# Fitting a minibinder to the acidic loops of a flavodoxin

A surface built mostly from acidic loops poses an awkward chemical problem. Its carboxylates are comfortable in water, and a binder that covers them must make up for the water it displaces. The site on this Salinivirgaceae flavodoxin was such a surface, with a few nonpolar and basic side chains among the acids.

Target sequence: MNTTGIFYAPKGGSTEKIARKIHQHLPSAALKSVPEASVDDMMHYDNLILGIATIGKETWNQEIKKSGWDLVMPHIDKADFTGKKVAIFGLGDSVTYDLHFVDAVGILGQKLRERGAELVGFTDTKDYNFRESKAIEGDQFMGLPIDEDFEEEKTDERIDQWVKDLTKKMS

Starting minibinder, 72 residues: GEEELEEAYKETLARFKMLSPELKELFRKFIAQISKNGKPDEKDLEKFRKFSLEDQEKVIELVKYVFEKFGQ

The predicted pose of the binder on its target:
């Protein structure tokens, strides 16, 4: 059985809440916050589930500083993720930030793909309302969008279905 | 600026949370439908018209607020 690690940032908010809900479906997976974990920690797992929020800053550097990914990102940009399966979930705002809906999922996903990762856990866009997103590839998101502000009631079912699909891809 | 948008986001979220579950769903649909088609879908307007005038005004004003502050 392949090992799985769940990595998210920051602690104490909606991203951690979603990471813990995912962990409830995958109790054998490791659950670690970033930056408390290093890229070396990520390399110990066959499968990675990464959690990142889209905050709405003007630049990627400002975005990852606010979302808590800034210290680990330079190490991700240099690491080799070949042979790993990576799924990404992301917090977004489909109402007040709908032109950049979960953009961080797309940016992080592209960076990991450039480093050799196999992205899994794409989500159909049809059940979402938004205008534009950098996380789109064809008719799918490059991960799981979660809107805890304006679509909170949909979260549990979205997680349940996503994890069921992931266990098929990550086993 | 950034401060003005943050206050608009907080105002939007606070007013959204005061809506009933049915009105929350209609609000989300109206935002999406107006963004895509320029107007709400008639079937959802039919459901909407059955709510009190006070509830209708709350949703209409919030939709207008969102487009004023975040639409462009």
């Amino acid at each position: 059985m392949n090992t799985t690690g769940i990595f998210y940032a920051p602690k104490g908010g909606s991203t951690e809440k979603i990471a813990r809900k995912i962990h409830q479906h995958l109790p054998s997976a490791a659950l670690k916050s970033v930056p408390e974990a290093s890229v070396d920690d990520m390399m110990h797992y066959d499968n990675l589930i990464l959690g990142i929020a889209t905050i709405g800053k003007e630049t990627w550097n400002q975005e990852i500083k606010k979302s808590g990914w800034d210290l680990v990102m330079p190490h991700i940009d240099k690491a080799d993720f070949t042979g790993k399966k990576v799924a990404i979930f992301g917090l977004g705002d489909s109402v007040t930030y709908d032109l950049h809906f979960v953009d961080a999922v797309g940016i992080l996903g592209q960076k990991l793909r450039e480093r050799g990762a196999e992205l899994v856990g794409f989500t159909d866009t049809k059940d979402y309302n938004f205008r534009e997103s950098k996380a789109i590839e064809g008719d799918q998101f490059m991960g799981l969008p979660i809107d805890e502000d304006f679509e909170e009631e949909k979260t549990d079912e979205r997680i349940d279905q996503w994890v069921k699909d992931l266990t098929k891809k990550m086993s | 600026g950034e401060e003005e948008l943050e206050e608009a986001y907080k105002e939007t979220l606070a007013r959204f949370k005061m809506l009933s579950p049915e009105l929350k769903e209609l609000f989300r649909k109206f935002i999406a439908q107006i963004s895509k088609n320029g107007k709400p879908d008639e079937k959802d307007l039919e459901k909407f018209r059955k709510f009190s005038l006070e509830d209708q005004e709350k949703v209409i004003e919030l939709v207008k607020y969102v487009f004023e502050k975040f639409g462009q």

All structures and binding effects were computed, not measured. A script made each variant from the incumbent, the best design up to that point, and edit positions always refer to the binder.

## Around the target's F150 and V95

The first variant changed R to S at position 28. The arginine had hydrogen-bonded to the backbone of target F150, rested against E151 and formed a salt bridge with E153, though near the like-charged K154. Predicted affinity decreased sharply. No reliable pose emerged, probably because serine lacked both the reach and the charge for those partners.

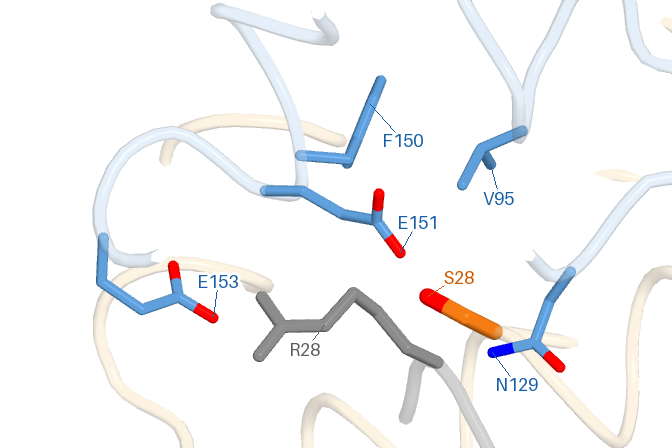
R to S at position 28 near target F150, E151 and E153, with the old side chain gray, the new one orange and target residues blue. Each close-up shows one of several predicted models, with close polar atoms joined by dashes; a bond that most other predictions lack is treated as absent in the text.

Next came F to M at position 16 and F to I at position 27, replacing rings that touched target F150 and V95, respectively. Predicted binding was reduced. Methionine still reached F150, but isoleucine had no lasting contact, and binder E2 lost its salt bridge to target K57. Poorer packing was a plausible cause, though neither edit was isolated.

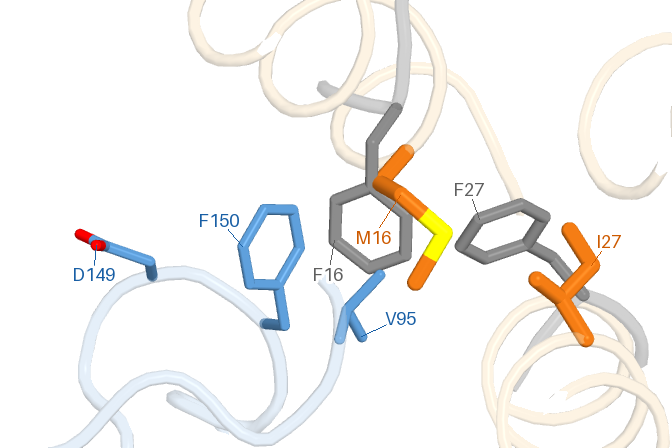
F to M at position 16 and F to I at position 27, with target V95, D149 and F150.

A to N at position 32 was paired with F to A at position 70. The old residues lay against target N129 and T96, respectively. This pair was expected to hurt badly. The binder could not be placed with confidence, so crowding at 32 and a cavity at 70 remained guesses.

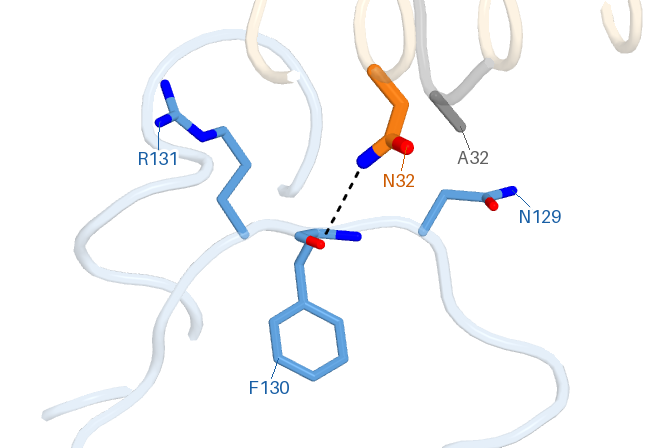
A to N at position 32, beside target N129, F130 and R131.

Another variant combined F to Y at position 16, against target F150, with S to F at position 35, against target R131. Predicted affinity decreased. Both contacts survived, and tyrosine added a hydrogen bond to the F150 backbone, so the contacts did not explain the loss.

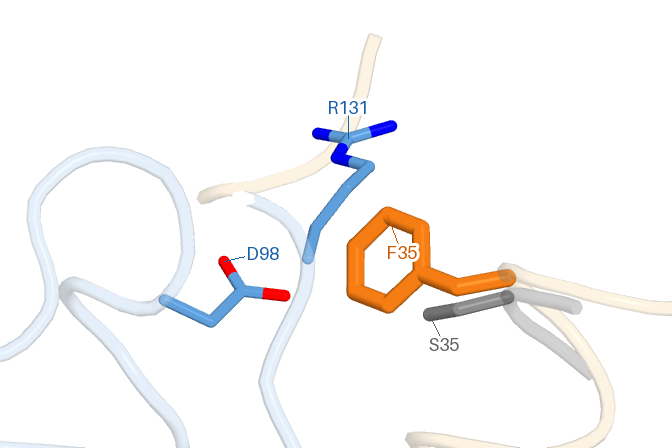
S to F at position 35, with target D98 and R131.

Y to H at position 9 replaced a ring that touched and hydrogen-bonded to target D149, while R to K at position 28 revisited the partner of target F150, E151 and E153. Predicted binding was essentially unchanged, and the starting design stayed the incumbent. Histidine bonded to target D93 and D149 and touched T96, although binder V66 lost target V95. Lysine kept the backbone bond and salt bridge, suggesting that another long cation could serve at 28.

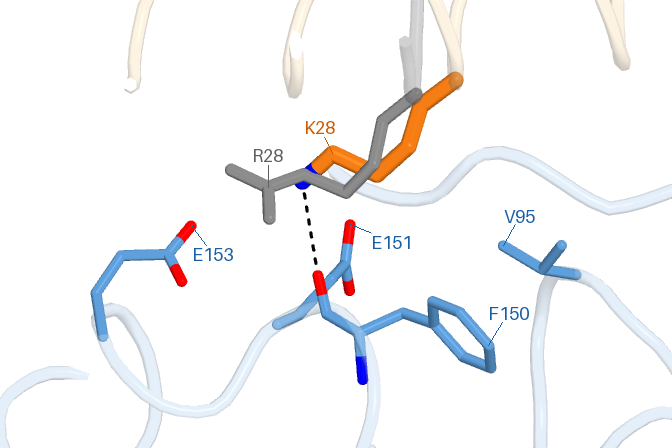
R to K at position 28, with target V95, F150, E151 and E153.

## The binder's loops and the interface rim

K to E at position 39 and Q to R at position 72 altered two loop residues with no persistent target contact. Predicted binding was improved, and both edits entered the incumbent. Binder E39 still had no steady partner, but R72 formed a salt bridge with target D98, bonded to the backbone of target V95 and lay against target R131 despite their like charges. That made arginine the likelier contributor, though it was not tested alone.

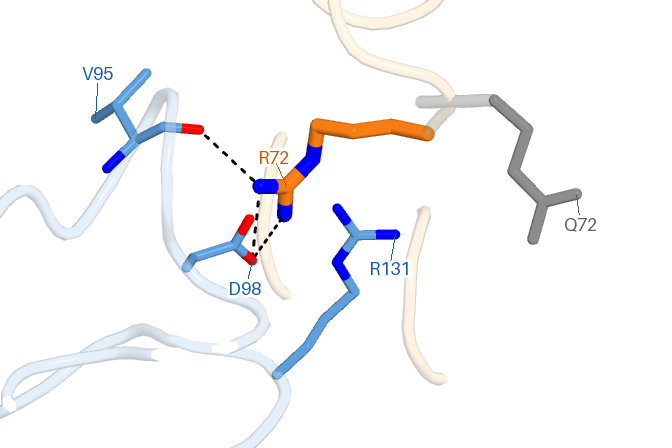
Q to R at position 72 near target V95, D98 and R131, with the old binder laid onto the new pose.

K to R at position 24 exchanged a residue with no regular target partner. Predicted affinity held about level, and the edit was dropped. The arginine found no partner either. Binder K17 gained links to target D149 and E152, and binder R72 settled against target D98, without evident benefit.

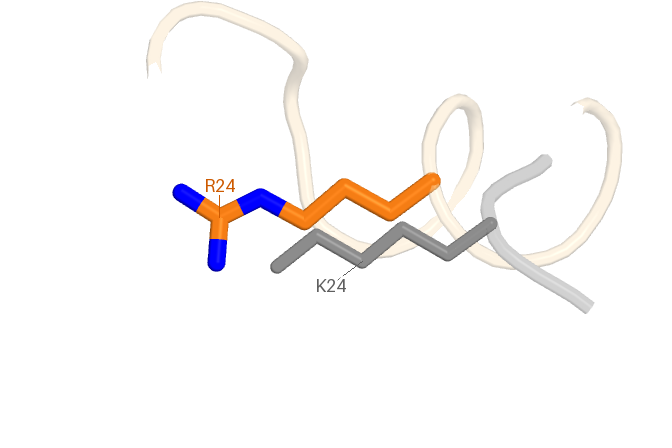
K to R at position 24, with no target residue close enough to draw.

K to R at position 24 then returned alongside E to K at position 57, also lacking a stable target contact. The pair was expected to make little difference and was not kept. Neither new side chain engaged the target, so the added positive charge may have been too distant to matter.

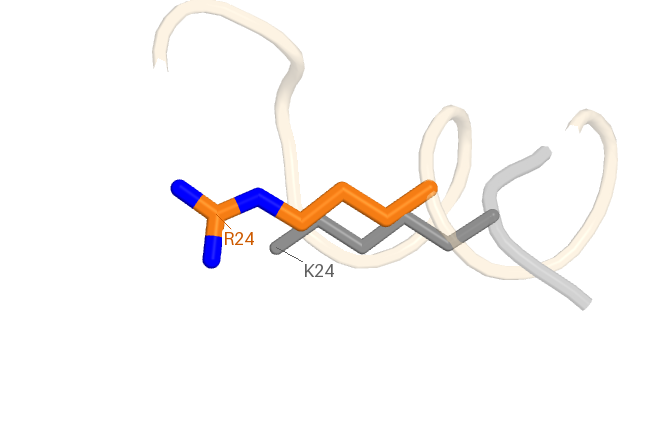
K to R at position 24 in the paired variant, with no target residue within drawing range.

## Beside the target's D149 and F150

L to M at position 13 changed a side chain nestled against target D149 and F150. Predicted affinity decreased. Methionine touched the same pair, so perhaps leucine's branched, less flexible shape fitted them better.

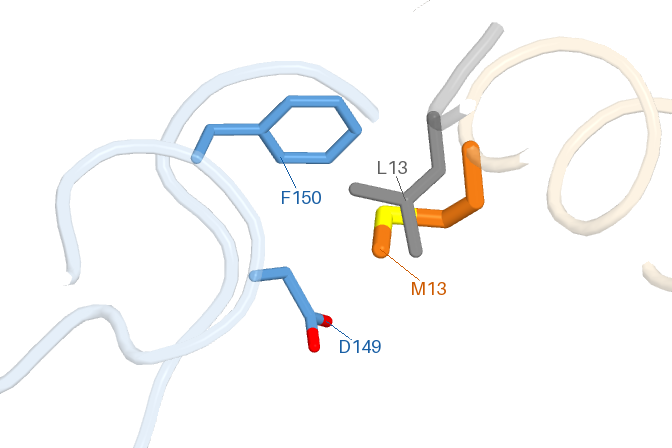
L to M at position 13, against target D149 and F150.

L to Y at position 13 followed, together with F to W at position 27, enlarging the residues on that target pair and on target V95, respectively. Predicted binding was reduced. Both kept their partners, and tryptophan also reached F150. Binder Y9 and K36 gained contacts with target F150 and R131, respectively, while binder V66 lost target V95. The extra bulk may have disturbed the fit.

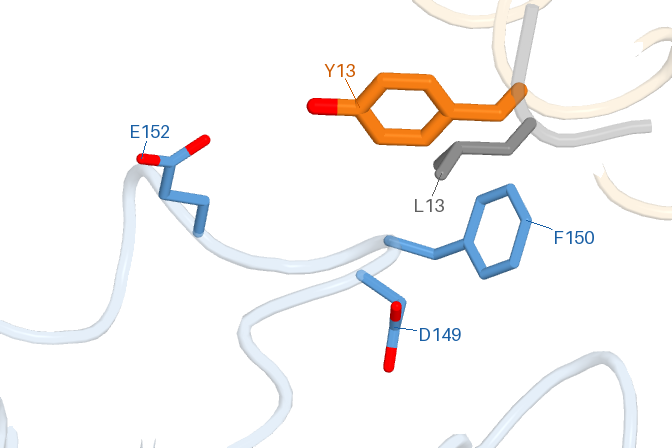
L to Y at position 13, with target D149, F150 and E152.

## The binder's third helix

F to L at position 48 trimmed a residue that had no sustained contact with the target. Predicted affinity increased, making this variant the incumbent. Leucine made no such contact either, leaving the gain unexplained, although a change in how the binder's helices packed was one possibility.

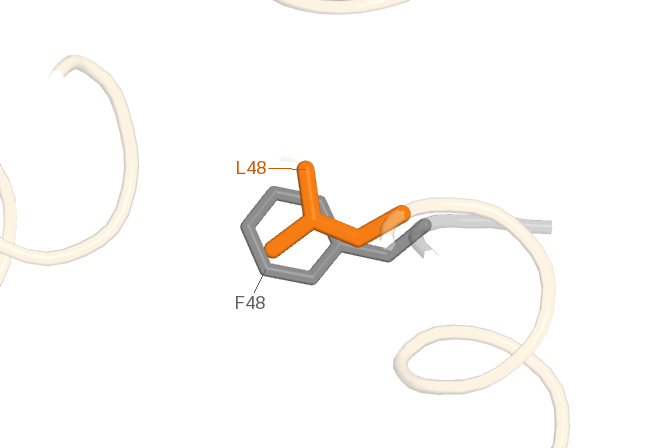
F to L at position 48, with the old binder laid onto the new pose and no target residue near enough to show.

## Around the target's T96, and away from the interface

F to L at position 70 removed a ring that rested on target T96, in a residue whose contacts included a backbone hydrogen bond with target R131. The edit was expected to hurt greatly. Leucine only grazed T96, and binder T12, V66 and R72 lost their packing against target T96, V95 and R131, respectively. The ring apparently supported this whole patch, consistent with the earlier variant carrying alanine here.

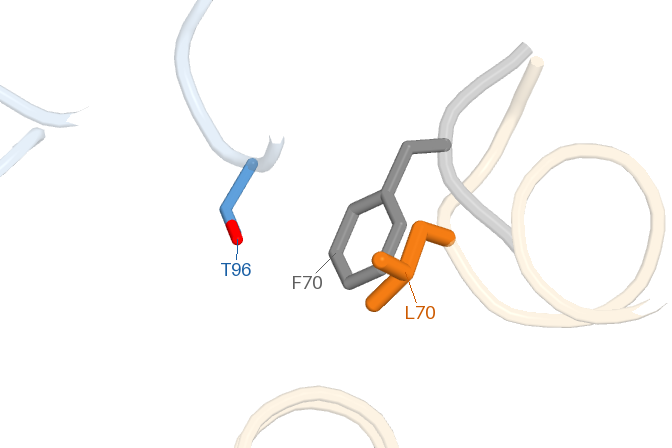
F to L at position 70, next to target T96.

Y to H at position 9 was then combined with R to F at position 72. The tyrosine had touched target T96 and D149, while the arginine had engaged target D98, R131 and the backbone of S94 and V95. Predicted binding was much reduced. Histidine again bonded to target D93 and D149, and binder E25 gained a salt bridge to target K154. Phenylalanine lay against target D98 and R131 but could supply neither a salt bridge nor side-chain hydrogen bonds. Since histidine had appeared in a neutral variant, losing arginine was the likelier, though unproven, cause.

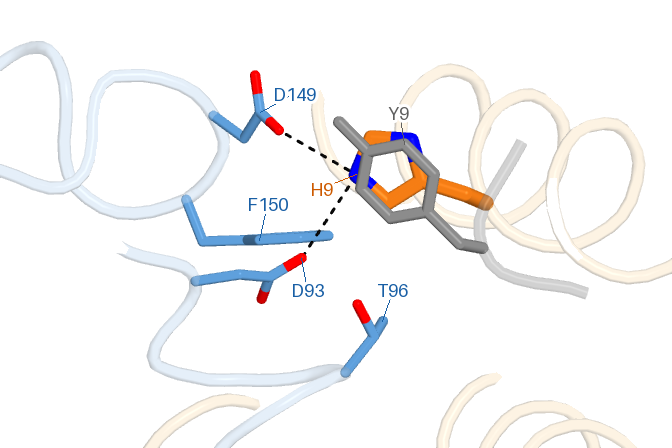
Y to H at position 9, among target D93, T96, D149 and F150.

K to E at position 36 and F to K at position 51 changed two residues without consistent target partners. Predicted affinity decreased. Neither replacement gained a partner, so the contacts offered no explanation.

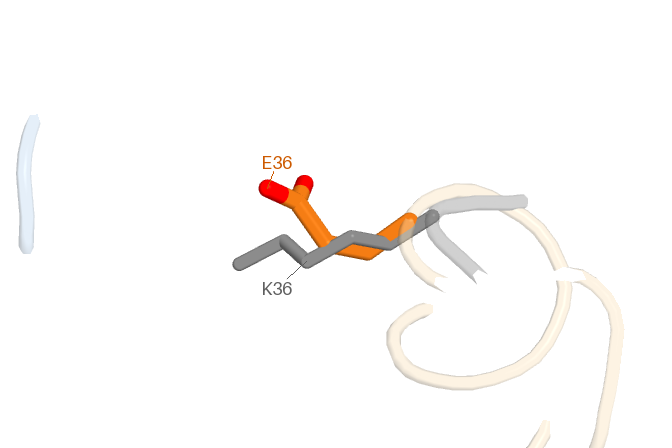
K to E at position 36, with no target residue close enough to appear.

Y to V at position 9 came with L to F at position 13. The tyrosine had touched target T96 and bonded to D149, and the leucine had met target D149 and F150. A large decrease in predicted affinity followed. Valine touched target T96 and Y97 but lost D149, while phenylalanine kept leucine's partners. The missing hydrogen bond, the added bulk at 13, or both could have been responsible.

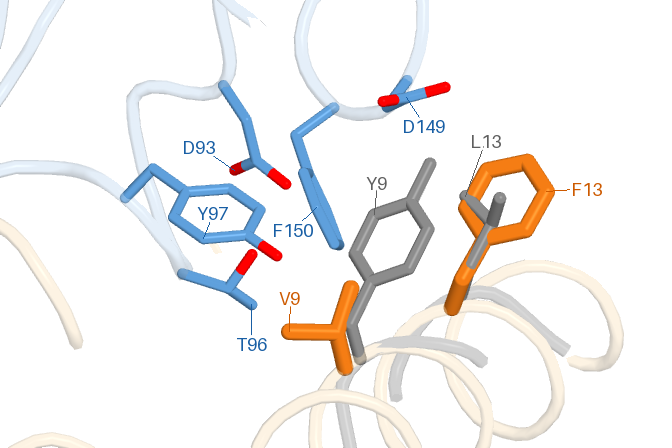
Y to V at position 9 and L to F at position 13, with target D93, T96, Y97, D149 and F150.

## The interface as a whole

The best design carried K to E at position 39, F to L at position 48 and Q to R at position 72. Its predicted binding was greatly improved over the start, and its interface was modelled with confidence.

Final sequence: GEEELEEAYKETLARFKMLSPELKELFRKFIAQISKNGEPDEKDLEKLRKFSLEDQEKVIELVKYVFEKFGR

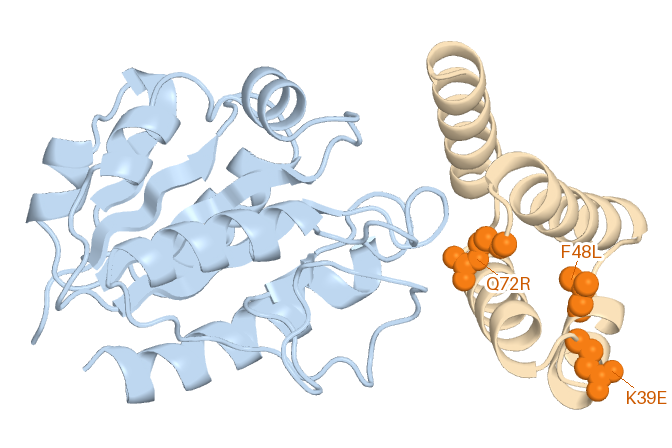
The final complex, with the target pale blue, the binder pale orange and side chains that differ from the start as orange spheres.

The predictions favored close nonpolar packing flanked by well-placed positive charges. Binder L13 and F16 covered target F150, binder F27 and V66 met target V95, and binder T12 and the ring of F70 rested on target T96. Around them, the preferred designs had a hydrogen-bonding ring at 9 for target D149, arginine or perhaps lysine at 28 for target E153, and arginine at 72 for target D98 and the nearby backbone. Away from the interface, leucine was favored over phenylalanine at 48.

The predictions argued most directly against a short neutral residue at 28, a smaller side chain at 70 and methionine at 13. Paired edits also cautioned against rings at 13, resizing 27 and giving up the arginine at 72. Extra contacts alone did not reliably raise predicted affinity.